Substitutions in a minibinder against a Thiomicrospira rhodanese-like protein

Target, a rhodanese-like protein from Thiomicrospira (possibly one domain of it): MKAIIKPLLAASVMSLALTQPVKAVDHDDLIAVLQDYMEMAAFGDGVITADQLKAMMNEQEIFIIDARQEQDFNQSHIPGAVNIDWRYVLSDLDQIPDDKMIVLYCDTGILSSKAHMALRLVGYDQARVLFNGYSAWSE

Starting binder, 77 residues: SMSLLERIREAEDEAVDILQNPEPPSLESAQAISSAHARAIEAAEAEGVSENTLNHARAFQMFLDEAVDYQEFREAQ

Structure prediction before any mutation:
């Protein structure tokens, strides 16, 4: 009878581990993470120019995120860009490589700067944002 | 000789490299970057470079002016 208890105890342990509440975001932990990033951020944090992006594209593989809506992307976009609306960059992390330079843009840089900060906070330290967005791109 | 557009682009690239550094530039350095870019825009304006071409550079100049103001505040403390 004690051998049956081992499987039941193992199932209970696994059930307890599987049913542990998802840790609620601690307010103080969230503030600390944001403070660590924001207080050390450079004034031009993550910003690159269109010329720098063109140079990087010639030197290495760059993962370029068009953070606009699909309609804007379908009309025109930077060659090779992948469309990931800025609101969904964290939902779509499985599409974003962690071993390449990441460059985000929207039309002006306003929305893509929000997505850029979100990616930096979750560990994409090489994420960059195009100054003045697609408006600065000459193609 | 370097075109006026190339001067603008080089000033912008240098400014971005300096401003993305976690160590902020001195006020003097920030002012030098901003002044160099402003002079490049003025030269391009005098030569009749199109307004569409200059609009992006003017947006960048506003960003540089903010960087100067930011460093001015920091050094006044």
């Amino acid at each position: 009878m004690k051998a049956i208890i081992k499987p039941l105890l193992a199932a209970s342990v696994m059930s307890l581990a599987l049913t542990q509440p998802v840790k609620a975001v601690d307010h103080d932990d969230l503030i600390a993470v944001l403070q660590d990033y924001m207080e050390m951020a450079a004034f031009g944090d993550g910003v690159i120019t269109a010329d720098q992006l063109k140079a990087m594209m010639n030197e290495q593989e760059i993962f370029i995120i068009d953070a606009r809506q699909e309609q804007d992307f379908n009309q025109s976009h930077i060659p090779g860009a992948v469309n990931i609306d800025w609101r969904y960059v964290l939902s779509d992390l499985d599409q974003i490589p962690d071993d390449k330079m990441i460059v985000l843009y929207c039309d002006t840089g306003i929305l893509s700067s929000k997505a850029h900060m979100a990616l930096r906070l979750v560990g994409y330290d090489q994420a960059r944002v195009l100054f003045n967005g697609y408006s600065a791109w000459s193609e | 000789s370097m075109s006026l557009l190339e001067r603008i682009r080089e000033a912008e690239d240098e400014a971005v490299d300096i401003l993305q550094n976690p160590e902020p530039p001195s006020l003097e350095s920030a002012q030098a970057i901003s002044s160099a870019h402003a002079r490049a825009i003025e030269a391009a304006e005098a030569e009749g470079v199109s307004e569409n071409t200059l609009n992006h550079a003017r947006a960048f100049q506003m960003f540089l002016d903010e960087a100067v103001d930011y460093q001015e505040f920091r050094e006044a403390q």

The site has two parts. Binder helix 1 lies against the target's loop residues G44, V47 and T49 and helical residues D51 and Q52. Binder helix 3 covers the target's loop aromatics F43 and F131 and reaches N132 and S135. All structures and changes in binding described here are computed, and none is confirmed by measurement. Each step alters the parent sequence, meaning the best design so far, and is compared with it.

1. There is reason to expect that V to Y at position 16, together with H to M at position 56, weakens binding. In the parent, binder V16 packs against the target's V47, T49 and Q52, while binder H56 hydrogen-bonds to the target's N132 and S135 backbone. The variant has no reliable placement on the target. Tyrosine may be too bulky and methionine is a poor hydrogen-bonding partner, but their effects cannot be separated. The parent stays.

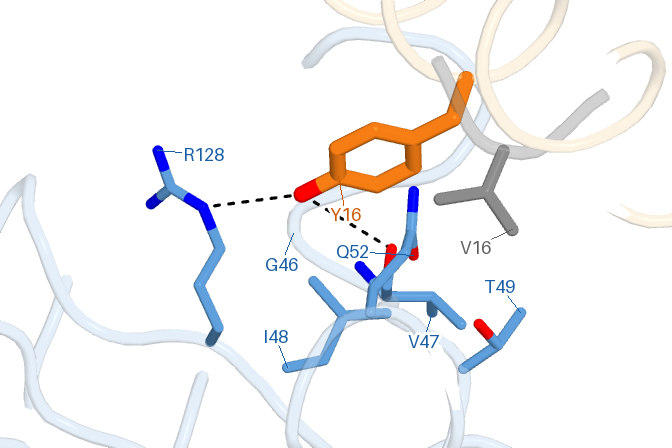
V to Y at binder position 16 near target V47, T49 and Q52, with the old side chain gray, the new one orange and target residues blue. Here and below, any dashes link polar atoms that lie close in one sampled model; some don't hold up in repeat predictions, and the text doesn't count them.

2. With F to Y at position 60, the binder's predicted hold on the target is weaker. The original ring rests on the target's F131, whereas the variant cannot be positioned with confidence. The only addition is a hydroxyl, which may be crowded or lack a polar partner. F60 is retained.

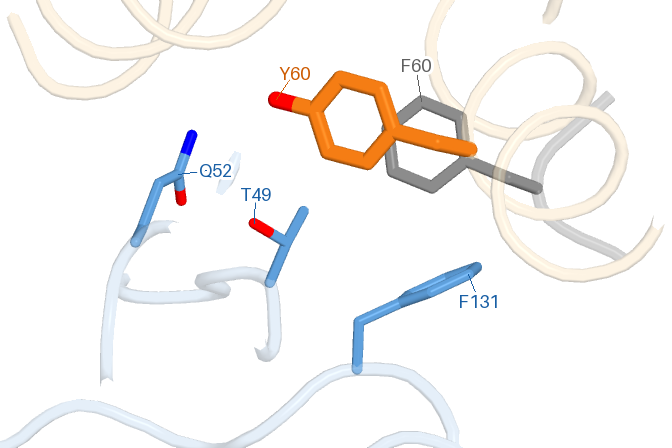
F to Y at binder position 60, with target T49, Q52 and F131.

3. The next variant combines R to Q at position 9 with E to R at position 66, and the computed verdict is destabilizing for binding. Binder R9 forms a salt bridge with the target's D51, while binder E66 only grazes the target's F43. Neutral glutamine cannot keep that charge pairing, but the new binding geometry is uncertain and either substitution could be responsible. Neither is kept.

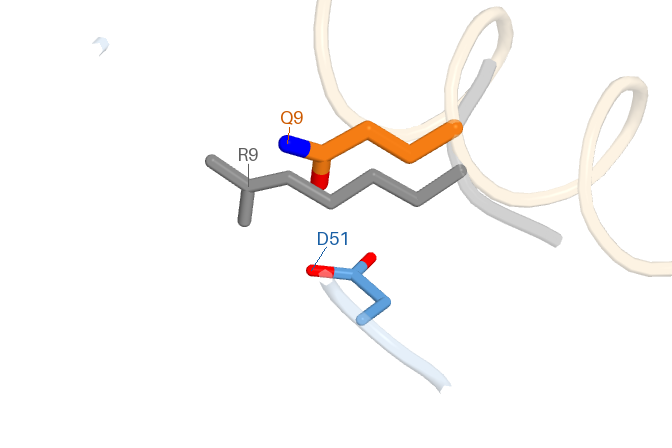
R to Q at binder position 9, with target D51.

4. The mutant with D to N at position 13 and N to K at position 52 is predicted to bind more avidly than the parent. Binder D13 places a negative charge near the target's acidic D51. Asparagine removes that charge and hydrogen-bonds to D51, preserving the contacts with target T49 and Q52. Binder K52 brushes the target's E139, where its predecessor had no steady contact. Elsewhere, binder R9 loses its salt bridge, and binder H56 trades its hydrogen bond to target N132 for a backbone one. Relief of repulsion is a plausible explanation, although neither substitution is tested alone. Both enter the parent sequence.

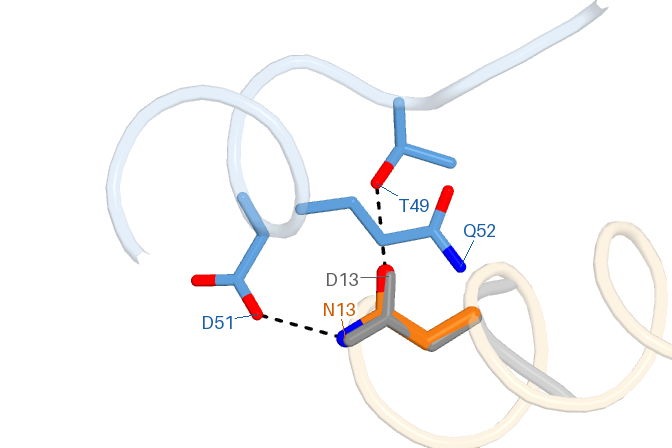
D to N at binder position 13, with target T49, D51 and Q52.

5. Q to Y at position 20 is expected to make binding much weaker. Binder Q20 sits at the edge of the target's A42, G44, V47 and R128, and with tyrosine no dependable complex emerges. A rigid ring may not fit against this loop. The substitution is dropped.

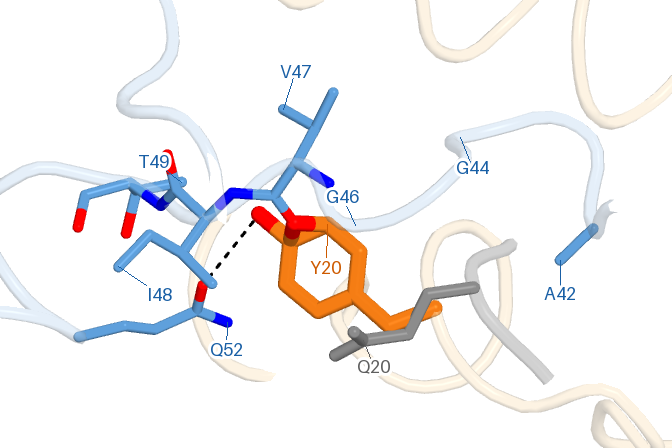
Q to Y at binder position 20, with target A42, G44, G46 and V47.

6. In the variant with F to L at position 60, the modelled hold is far weaker. The binder's phenylalanine packs on the target's F131, but leucine leaves the binding mode unresolved. Taken with step 2, this suggests that the position needs a flat, nonpolar ring and that hydrophobicity alone is insufficient. F60 stays.

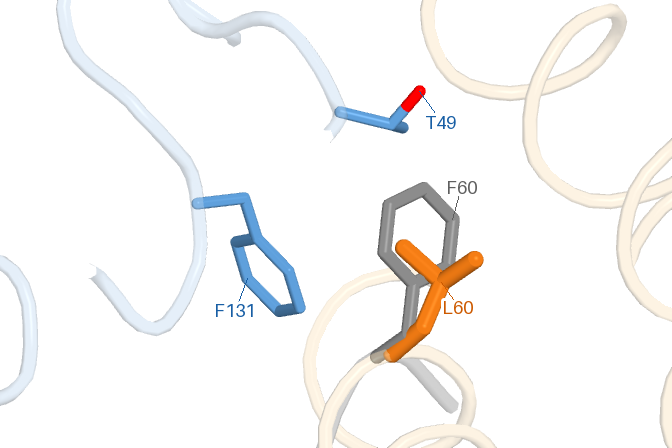
F to L at binder position 60, with target T49 and F131.

7. For H to N at position 56, the prediction is stabilizing for binding. The histidine packs against the target's S135 and E139, hydrogen-bonds to E139 and makes a backbone hydrogen bond to N132. Asparagine hydrogen-bonds to all three, including the S135 backbone, and binder K52 gains a hydrogen bond to target S138. A compact amide that both donates and accepts probably suits this polar cluster. N56 is carried forward.

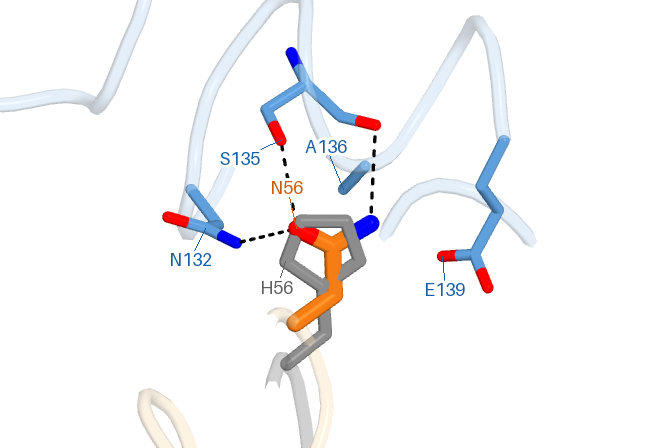
H to N at binder position 56, with target N132, S135 and E139.

8. The mutant with Q to I at position 20 should, by prediction, bind more tightly than the parent. Glutamine's glancing contacts give way to packing against the target's V47, and binder V16 now also packs on target Q52. A branched hydrocarbon appears to fit this loop where the larger tyrosine does not. I20 joins the parent sequence.

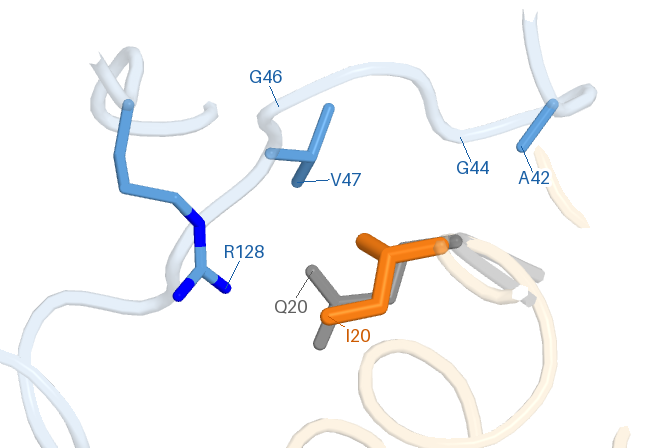
Q to I at binder position 20, with target A42, G44, V47 and R128.

9. There is reason to expect much weaker binding from R to M at position 9. Both side chains pack on the target's D51, and the salt bridge is already absent from the parent. On the other helix, binder K52 and N56 lose hydrogen bonds to target S138 and S135, respectively. A positive charge near D51 may still help, but the local contacts do not explain the size of the loss. R9 remains.

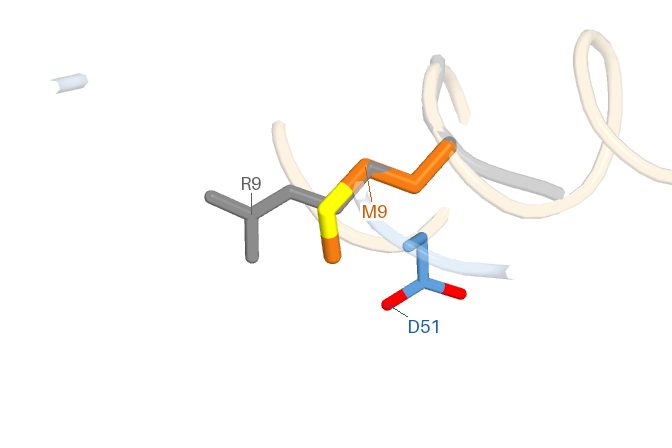
R to M at binder position 9, with target D51.

10. With N to F at position 56, the computed grip on the target is far weaker. The parent's asparagine has hydrogen bonds to the target's N132, S135 and E139, while the variant finds no convincing arrangement. Phenylalanine likely puts bulk among these polar groups without satisfying them. The parent is unchanged.

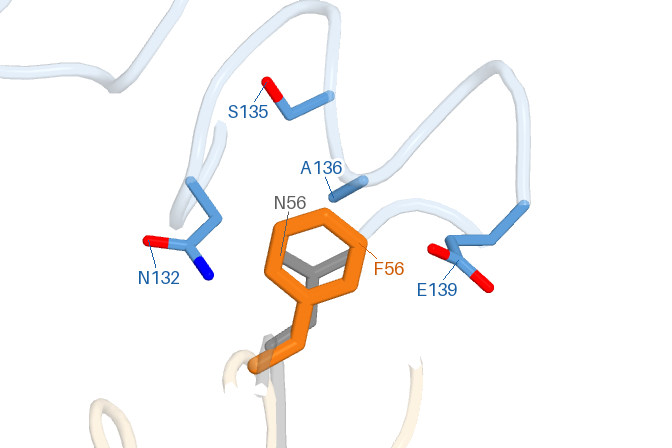
N to F at binder position 56, with target N132, S135 and E139.

11. V to S at position 16 is predicted to be strongly destabilizing for binding. Binder V16 nestles against the target's V47, T49 and Q52, and with serine the complex cannot be modelled reliably. The smaller, polar side chain probably leaves this space underfilled. V16 is kept.

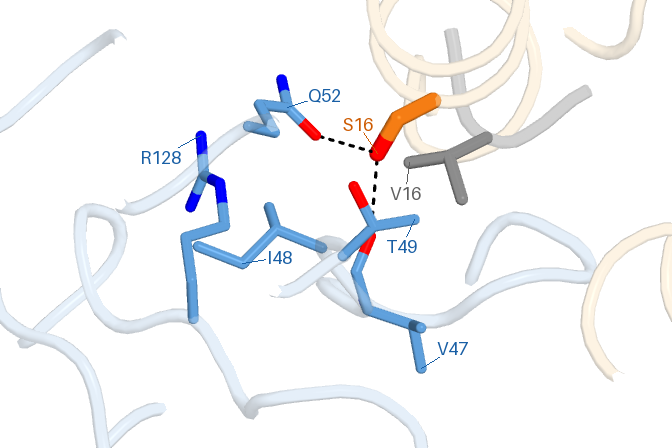
V to S at binder position 16, with target V47, T49 and Q52.

12. The mutant with A to N at position 59 is expected to bind more avidly than the parent. Alanine hardly reaches the target's F131 and N132. Asparagine hydrogen-bonds to N132, and binder N56 gains packing on that same residue. The added reach and polarity seem to extend the neighboring network. N59 is adopted.

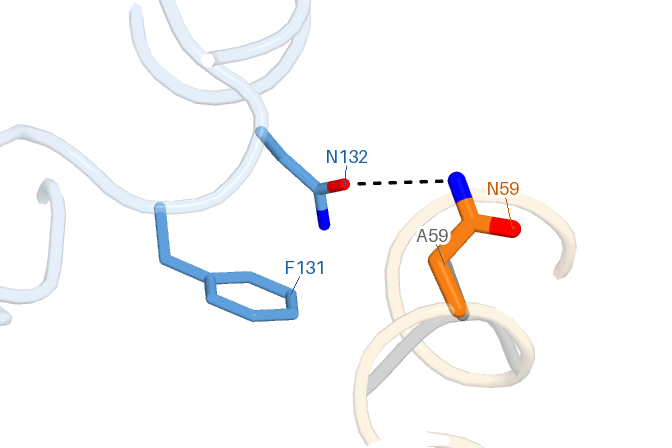
A to N at binder position 59, with target F131 and N132.

13. E to L at position 12 gives reason to expect far weaker binding. Binder E12 only skims the target's T49, yet the leucine variant has no trustworthy docked structure. So light a contact does not account for this result. E12 stays.

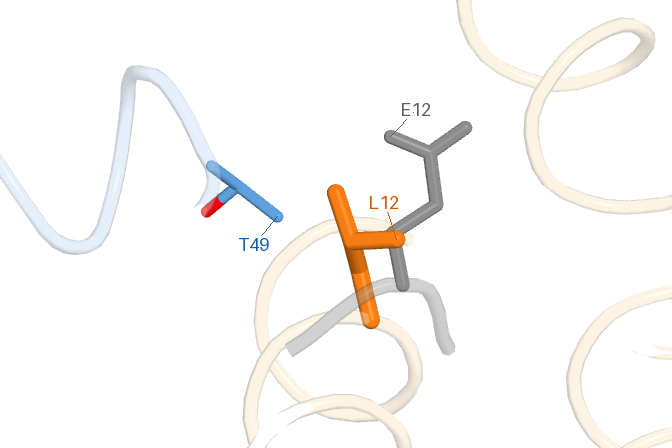
E to L at binder position 12, with target T49.

14. In the variant with N to V at position 59, the predicted hold is much weaker. Valine packs on the target's F131 but gives up the hydrogen bond to N132. Binder N56 exchanges its packing and backbone hydrogen bond with target N132 for a different hydrogen bond, and binder K52 stops packing on target S135. The new nonpolar contact apparently cannot make up for these losses, and N59 is retained.

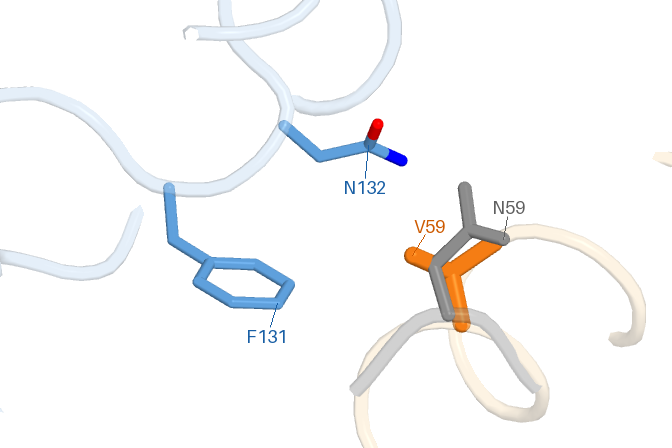
N to V at binder position 59, with target F131 and N132.

15. For D to M at position 17, the computed verdict is destabilizing for binding. Aspartate hydrogen-bonds to the target's Q52, which methionine scarcely contacts. A polar interaction is thus lost with little packing in return, the likely cause of the decline. The substitution is discarded.

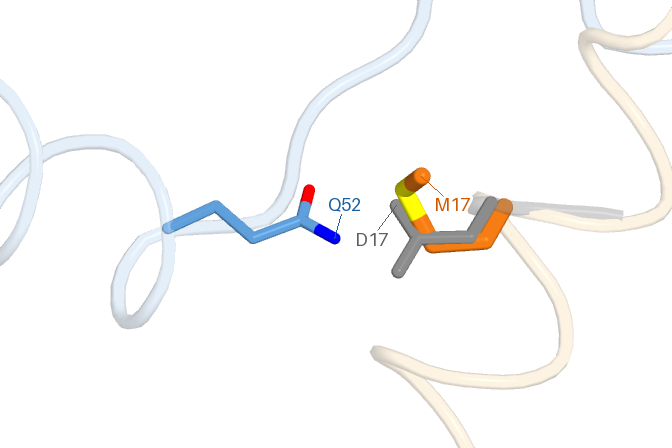
D to M at binder position 17, with target Q52.

16. The mutant with N to K at position 56 is predicted to bind far less avidly than the parent. Lysine keeps the hydrogen bond to the target's S135 backbone and packs on E139, but loses asparagine's other hydrogen bonds to N132, S135 and E139. Binder K52 also loses its contacts with target S135, S138 and E139. Despite the nearby acid, a long cation seems to disrupt the arrangement that the short amide supports. N56 remains.

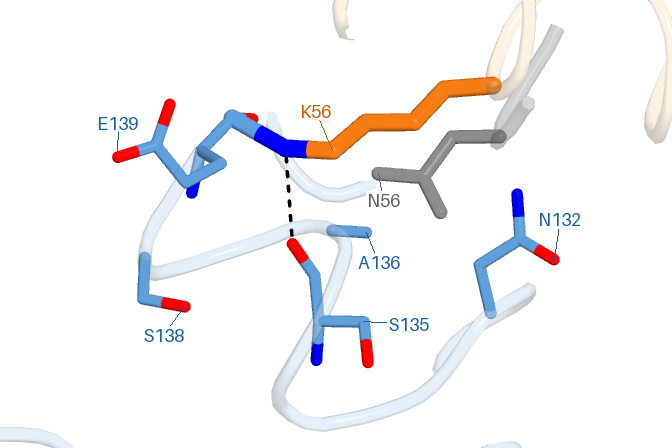
N to K at binder position 56, with target N132, S135, S138 and E139.

The best design comes from step 12 and is predicted to bind far better than the starting binder, with a confidently modelled interface. It carries D to N at position 13, Q to I at 20, N to K at 52, H to N at 56 and A to N at 59.

Final binder: SMSLLERIREAENEAVDILINPEPPSLESAQAISSAHARAIEAAEAEGVSEKTLNNARNFQMFLDEAVDYQEFREAQ

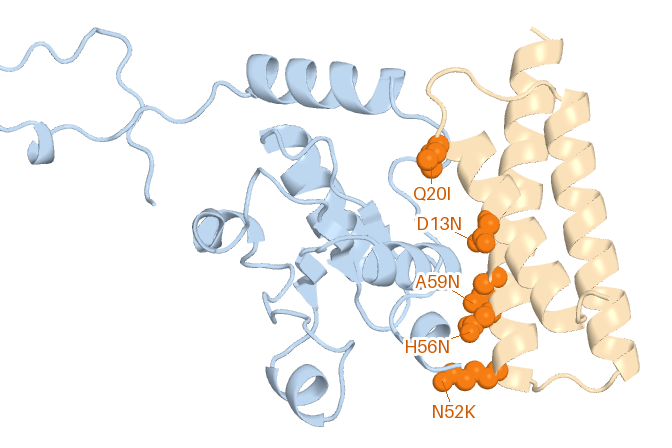
The final complex, with the target pale blue, the binder pale orange and side chains that differ from the start as orange spheres.

On binder helix 1, the predictions favor medium-sized nonpolar side chains against the target's loop: valine at 16, and isoleucine at 20, which packs on target G44 in the final model. Beside target T49, D51 and Q52, they favor arginine at 9, a neutral amide at 13 (introduced together with lysine at 52) and a hydrogen-bonding aspartate at 17. Binder L19 adds a backbone-to-backbone hydrogen bond with target G44.

On helix 3, they favor phenylalanine at 60 against target F131, and asparagines at 56 and 59 for the polar patch around target N132, S135 and E139, with binder K52 reaching target S138. Binder F63, A67 and Y70 cover target F43, although no step tests them. The predictions argue against tyrosine at 20, serine at 16, tyrosine or leucine at 60, bulky or long side chains at 56, and hydrophobic replacements at 9, 12, 17 and 59.